The target is a fungal phosphoglycerate mutase family protein.

Target sequence: MGWFDDSSDQAQAYEEVTQRPHEAKWSHELIGGAAAYEAAKAYEDHVAQNGHPDEHAQAKEILAGAIGFFVDREVETKGLDFIDREKAKRHAQQQAEEQLNNQYGDRW

Starting nanobody, numbered sequentially along the chain: EVKLVESGGGLVQPGGSLRLSCAASGSLSILGAVGWYRQTPGKQRDLVADIMAAGYTYYGDSVKGRFTISRDNTKNTVYLQMNSLKPEDTAVYYCYGDTFTKTEYWGQGTQVTVSS

Folding the sequences together gives this model.
């Protein structure tokens, strides 16, 4: 059950960030793609345990929280202060919300 | 609101193994990462390991290759398998969770003592 198939930019970004960090060409797009992938999993974990959020805004907030957490942790732990965190978060949020709507858009 | 409860600590000889468990009384799904910190007297808590929703793990340098973290969402439990234990691993181990809204939850701690 995945929002992003194995060939997607986001799945590939996630693999690069988590499995090959020493070879990664760091950018806000790479981190953002990886963060969107993580956020999709965090969202599905939330739904499995708590049910679907009643409001679209609540679903977006869950994604934003997971995205912010991932981006901040990666920038801090890998010393990537040159990365624009806010651009990475916006990039991730756009991608995650697009898939949220594809998967669940008719619920709201 | 999540309550974290650790178990599995104890006394073990050098080279031995322990498995720590952290049971969450709430949903693990509100936690962006969950794992363990440890603290020796007079020092700050150090991150030992944590694990994210999609399975991404982080390990402190001193435990890489010896410790393995995993999570079981169906049991709301995170496990830390500690192998090849050394006296330097002696500490109070705290289960730790950080929510997506950056609220931190801490367990009460479990003592791990590695001594011959």
């Amino acid at each position: 059950m995945g929002w992003f198939d194995d060939s997607s930019d986001q799945a590939q970004a996630y693999e690069e960030v988590t499995q090959r960090p020493h070879e990664a060409k760091w950018s806000h797009e790479l981190i953002g793609g990886a963060a969107a992938y993580e956020a999709a999993k965090a969202y599905e974990d939330h739904v499995a345990q708590n049910g679907h959020p009643d409001e679209h805004a609540q679903a977006k907030e869950i994604l934003a929280g997971a995205i912010g957490f991932f981006v901040d942790r990666e920038v801090e732990t890998k010393g990537l202060d040159f990365i624009d965190r806010e651009k990475a978060k916006r990039h991730a949020q756009q991608q995650a919300e697009e898939q949220l709507n594809n998967q669940y858009g008719d619920r709201w | 609101e999540v309550k974290l409860v650790e178990s599995g600590g104890g006394l073990v000889q050098p080279g031995g193994s322990l498995r720590l468990s952290c049971a969450a009384s709430g949903s693990l799904s509100i936690l962006g990462a969950v794992g363990w910190y440890r603290q020796t007297p007079g020092k700050q808590r150090d991150l030992v390991a944590d694990i994210m929703a999609a399975g991404y793990t982080y390990y402190g340098d001193s435990v890489k290759g010896r410790f393995t973290i995993s999570r079981d969402n169906t049991k709301n439990t995170v496990y830390l398998q500690m192998n090849s234990l050394k006296p330097e691993d002696t500490a109070v181990y705290y289960c730790y969770g950080d929510t997506f809204t950056k609220t931190e939850y801490w367990g009460q701690g479990t003592q791990v003592t590695v001594s011959s």

Nothing here is measured in the lab: the structures and the effect of every substitution are computed predictions.

The S27→L/A54→I variant is expected to bind more weakly than the starting nanobody, our initial reference. In the reference, S27 in CDR1 hydrogen-bonds to target Q49, while A54 in CDR2 sits against target Y14, E38 and K41 and bonds to E38 through its backbone. The variant cannot be placed reliably, so we have no new contacts to read. Leucine cannot make serine's side-chain bond, and isoleucine may crowd the alanine's niche; either could be responsible.

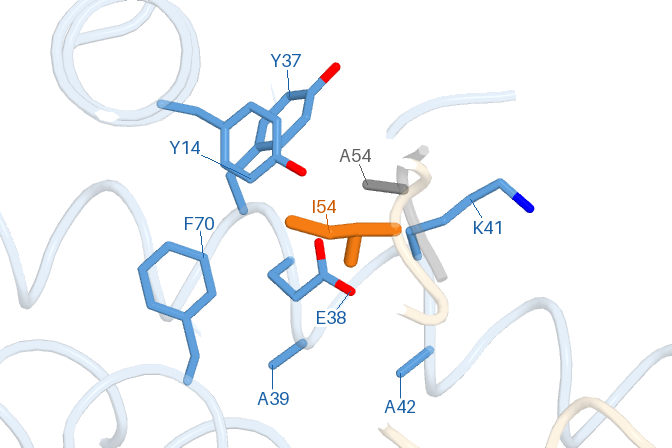
A54→I, laid onto the reference pose near target Y14, E38 and K41, with the old side chain gray, the new one orange and target residues blue. Only one of the repeated predictions is pictured each time, with dashes for its possible hydrogen bonds; the discussion ignores those that don't recur across predictions.

Against the target, the Y56→H/F100→G design is predicted to perform on a par with the reference, which stays. In CDR2, Y56 lies on target T18 and E74 and hydrogen-bonds to K78; histidine keeps only T18. In CDR3, F100 covers target A42, G65 and A66, whereas glycine makes a backbone-to-backbone bond with G65. The pose also shifts: nanobody Y37, L47 and Y58 engage target R73, and nanobody K102 loses its salt bridge to target D72. Gains and losses may cancel, so neither substitution is necessarily harmless alone.

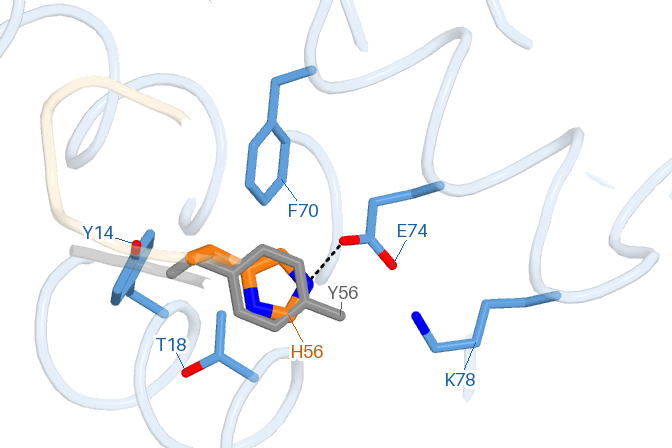
Y56→H with target Y14, T18, E74 and K78.

With Y56→G, predicted binding improves greatly, and this design becomes the reference. The tyrosine's contacts with target T18, E74 and K78 give way to a backbone hydrogen bond with target Y14. Elsewhere, three nanobody-to-target contacts disappear: the S27–Q49 hydrogen bond, M52–F69 packing and the K102–D72 salt bridge. My reading is that shedding the ring lets the CDR2 backbone settle more comfortably against the target, and that this outweighs the lost contacts.

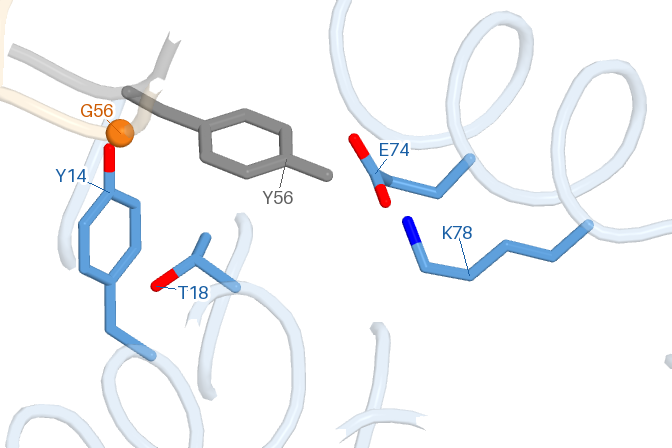
Y56→G with target Y14, T18, E74 and K78.

Our model suggests that Y58→K/D98→E enhances recognition of the target, and both substitutions carry forward. Y58, in CDR2, only grazes target R73. Lysine lies along R73 and T77, hydrogen-bonds to T77 and forms a salt bridge with E74, although it also approaches the like charges of R73 and K78. In CDR3, residue 98 rests on target F69 as either acid. The lysine offers the more visible explanation, but the pair is not separated.

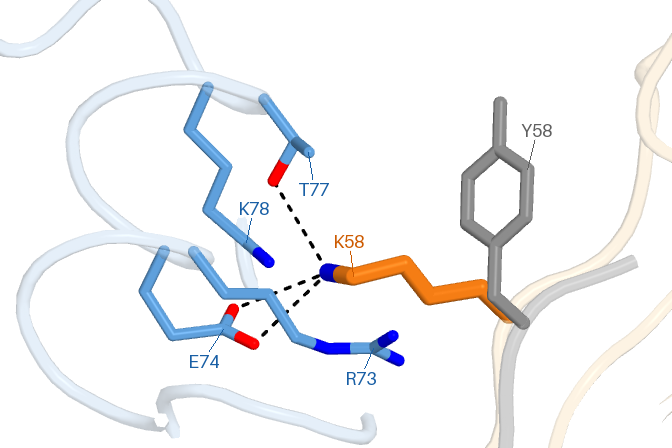
Y58→K with target R73, E74, T77 and K78.

The S29→R/A53→Q variant is expected to bind more weakly than the reference. In CDR1, S29 rests on target D45; arginine adds a salt bridge there and reaches A48, but comes close to the positive K41. In CDR2, glutamine keeps A53's backbone bond to target E38 and its contact with A42, while trading K41 for D45. Nanobody S27 loses target Q49, and framework N73 loses its hydrogen bond to target D45. Two long side chains converging on D45 may disturb more than the salt bridge repays.

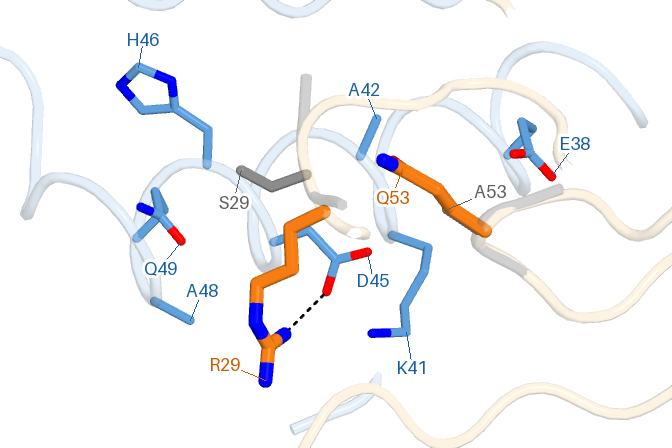
A53→Q and S29→R with target E38, K41, A42, D45 and A48.

The D50→Y/F100→P design is predicted to perform far worse than the reference. D50, in CDR2, forms a salt bridge with target R73, which tyrosine merely leans on. Proline reduces the F100 footprint on target A42, G65, A66 and F69 to G65 alone. Nanobody E98 takes up a salt bridge to R73, but nanobody M52 comes away from both R73 and target E38. Losing the original charge pair and losing the ring's coverage could each contribute.

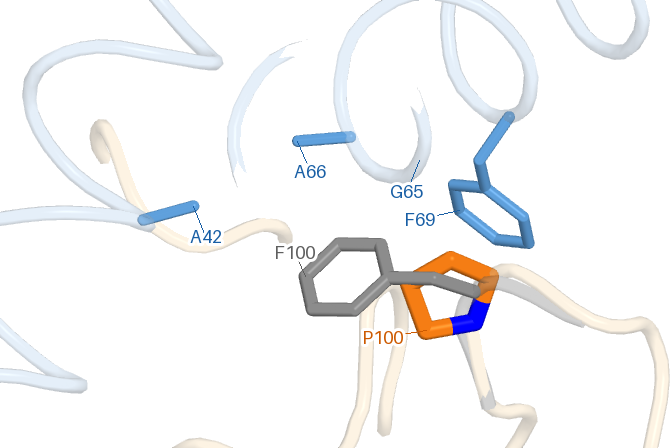
F100→P with target A42, G65, A66 and F69.

With F100→G alone, predicted binding deteriorates sharply. Glycine only brushes target G65 and F69, leaving the largely nonpolar patch that includes A42 and A66 uncovered. Over in CDR2, K58 loses its packing on target R73 and its salt bridge to E74, which suggests that the ring helps seat the whole nanobody. The same glycine is tolerated alongside Y56→H, but that design has a different background and a shifted pose.

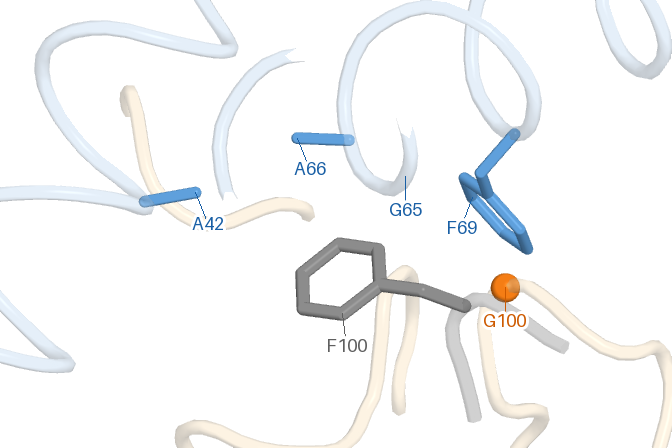
F100→G with target A42, G65, A66 and F69.

The model suggests that G32→A/A53→V hinders recognition. Locally, both add contact: alanine in CDR1 rests on target F69, which G32 only skims, and valine keeps the contacts of A53 while reaching target D45. Nanobody S29 also picks up target Q49. However, nanobody K58 loses its packing on target R73, its salt bridge to E74 and its hydrogen bond to T77. Extra bulk in one part of the interface may be levering another part away.

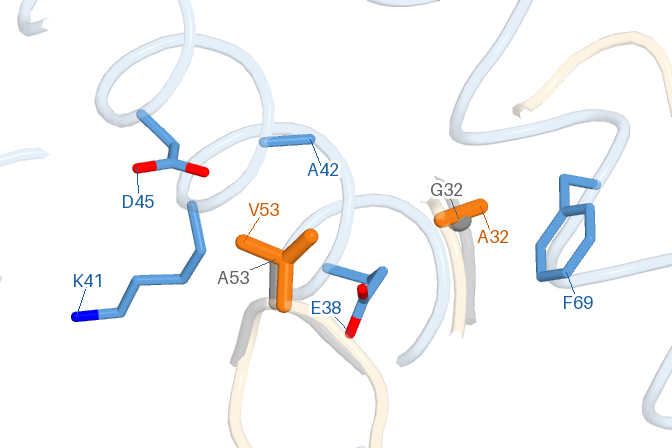
A53→V and G32→A with target E38, K41, A42, D45 and F69.

The L31→F/F100→Y variant is expected to bind more strongly than the reference and replaces it. Residue 31, in CDR1, has no consistent contact with the target as leucine or phenylalanine. Tyrosine at 100 stays on target A42, A66 and F69 but gives up G65, and nanobody A53 loses target A42. These contacts do not explain the gain.

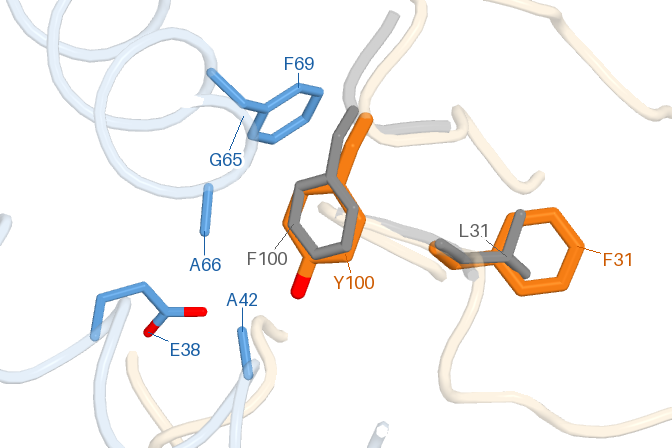
F100→Y and L31→F with target E38, A42, G65, A66 and F69.

Against the target, G32→A/K58→N is predicted to perform worse than the reference. Alanine again settles on target F69, while nanobody Y100 and K102 both lose that residue, as though the new methyl group displaces them. Asparagine, shorter than lysine and uncharged, scarcely reaches target R73 and gives up the bonds to E74 and T77. That removes the nearby like-charge pairs too, but any relief appears insufficient. Either substitution could account for the decline.

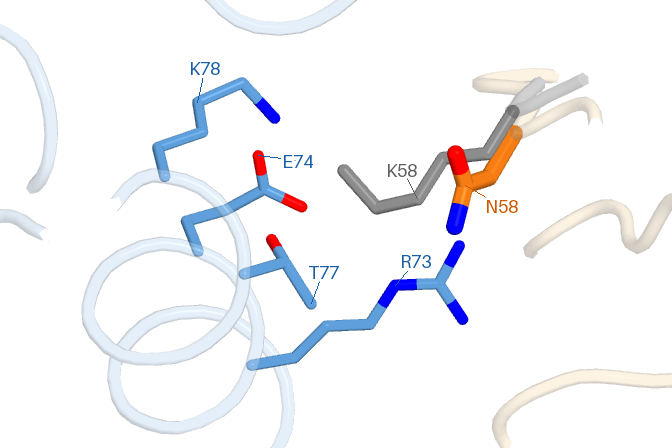
K58→N with target R73, E74, T77 and K78.

With Y100→F, predicted binding holds steady, and the reference keeps its tyrosine. Phenylalanine covers target A42, A66 and F69 and regains G65, while nanobody A53 returns to A42. The hydroxyl therefore seems dispensable. Since this design retains F31, it points to L31→F as the likelier source of the earlier gain, perhaps through the shape of CDR1.

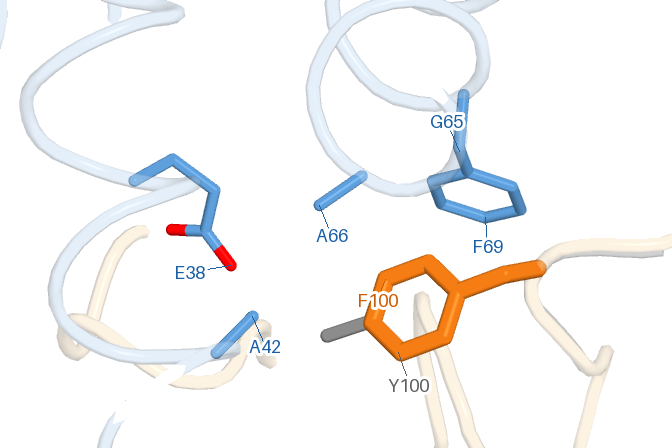
Y100→F with target A42, G65, A66 and F69.

Our model suggests that G55→Y has little effect on recognition, so the reference is unchanged. This CDR2 glycine makes only glancing contact with target Y14. Tyrosine instead lies against target K41, and nanobody A53 regains target A42. There appears to be room for a ring here, but resting it on a flexible lysine brings no clear benefit.

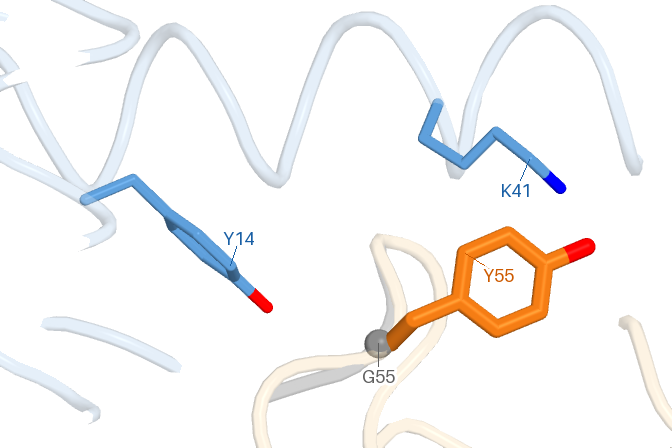
G55→Y with target Y14 and K41.

The D50→V/G56→R variant is expected to bind more weakly than the reference. Valine gives up the salt bridge to target R73, which nanobody E98 takes over. Arginine keeps the backbone bond to target Y14, lies across Y14, T18 and E74, and forms a salt bridge with E74, though close to the positive K78. Nanobody M52 gains target F69, but K58 loses its bond to target T77. The new contacts apparently cannot offset removing the acid at 50, restoring bulk at 56, or both.

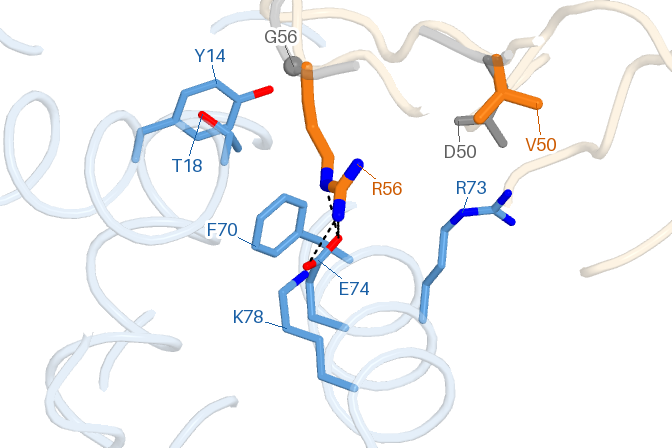
G56→R and D50→V with target Y14, T18, R73, E74 and K78.

The Y100→G design is predicted to perform worse than the reference. Glycine leaves target A42 and A66 and keeps only a trace of contact with F69, which nanobody K102 also loses. Nanobody A53 regains A42, evidently too little to compensate. As with F100→G alone, this argues that the aromatic ring matters in this pose.

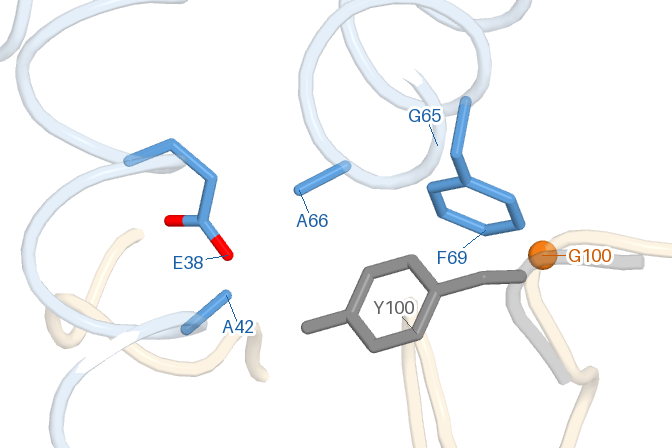
Y100→G with target A42, G65, A66 and F69.

With G32→H/T99→E, predicted binding deteriorates markedly. Histidine presses on target F69, while in CDR3 the faint contact between T99 and F69 vanishes with glutamate. Nanobody A53 and Y100 gain target A42 and G65, respectively, but K58 loses its bond to target T77. Every design that puts a side chain at 32 has declined, consistent with a shortage of room, though each has a second substitution; here the added charge may share the blame.

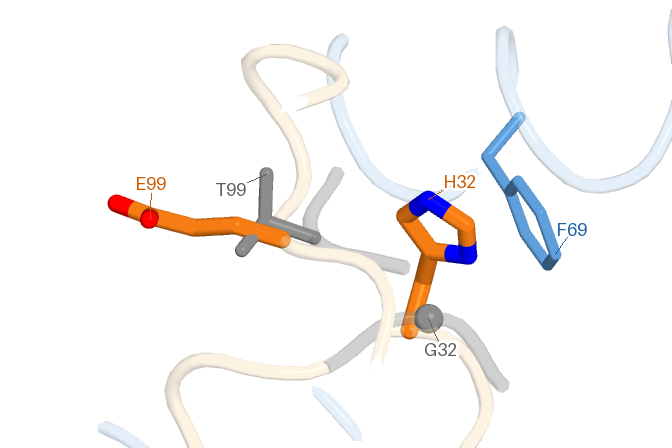
G32→H and T99→E with target F69.

The model suggests that A53→N/E98→T hinders recognition. Asparagine preserves the backbone bond to target E38 and the contact with K41, and threonine stays on target F69. The losses lie elsewhere: framework N73 no longer bonds to target D45, and nanobody K102 leaves F69. A larger residue at 53 or a shorter, neutral one at 98 may unsettle these neighbours, but the contacts do not say which matters.

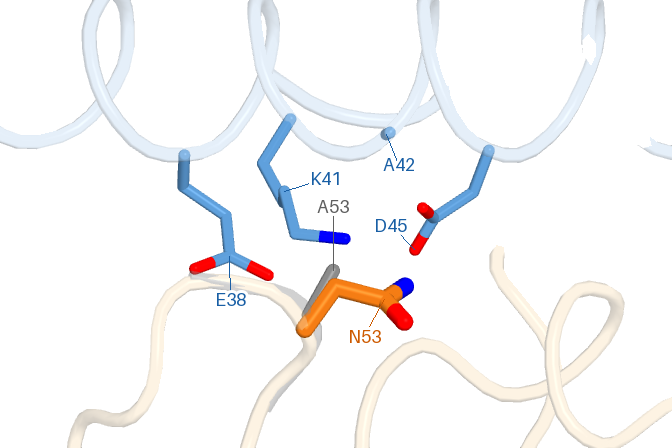
A53→N with target E38, K41, A42 and D45.

The S29→L/G56→L variant is expected to bind much more weakly than the reference. Leucine at 29 rests on target D45 as serine does, placing a greasy group against an acid. Leucine at 56 keeps the backbone bond to target Y14 and adds T18 and F70. Nanobody M52 gains target F69, while S27 and A53 lose target Q49 and K41. Bulk at 56 may again spoil the seating of CDR2, although position 29 could contribute.

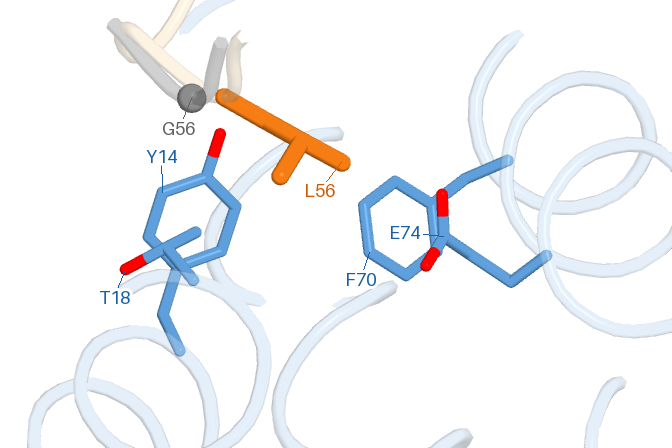
G56→L with target Y14, T18, F70 and E74.

The best design overall carries L31→F/Y56→G/Y58→K/D98→E/F100→Y. It has a confidently modelled interface and is predicted to bind far better than the starting nanobody.

Final sequence: EVKLVESGGGLVQPGGSLRLSCAASGSLSIFGAVGWYRQTPGKQRDLVADIMAAGGTKYGDSVKGRFTISRDNTKNTVYLQMNSLKPEDTAVYYCYGETYTKTEYWGQGTQVTVSS

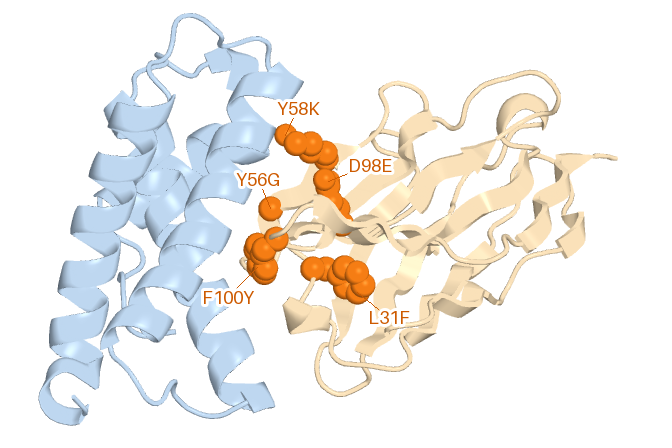
The final complex, with the target pale blue, the nanobody pale orange and the side chains that differ from the start as orange spheres.

The predictions favor a compact CDR2 lying close to the target's helices. The clearest preference is for glycine at nanobody position 56, its backbone bonded to target Y14. Alanines at 53 and 54 offer their backbones to target E38, while M52 packs on E38, F70 and R73. Beside them, the target's charged patch appears to suit an aspartate at 50 for R73 and a lysine at 58 for E74 and T77, though both are tested only in paired substitutions.

In CDR3, the predictions favor an aromatic ring at 100, tyrosine or phenylalanine, over target A42, A66 and F69, with nanobody A33, E98 and K102 also gathered around F69. The small polar S27 and S29, together with framework N73, meet target Q49 and D45. Phenylalanine at 31 seems to help indirectly, and position 55 tolerates a tyrosine.

They argue against stripping the ring from 100, restoring bulk at 56 or removing the charges at 50 and 58. They also discourage enlarging 29, 32, 53 or 54, although that evidence comes entirely from pairs. On this surface, added local contact often comes with losses elsewhere, and the modelled fit of the whole nanobody seems to count for more than any single new bond.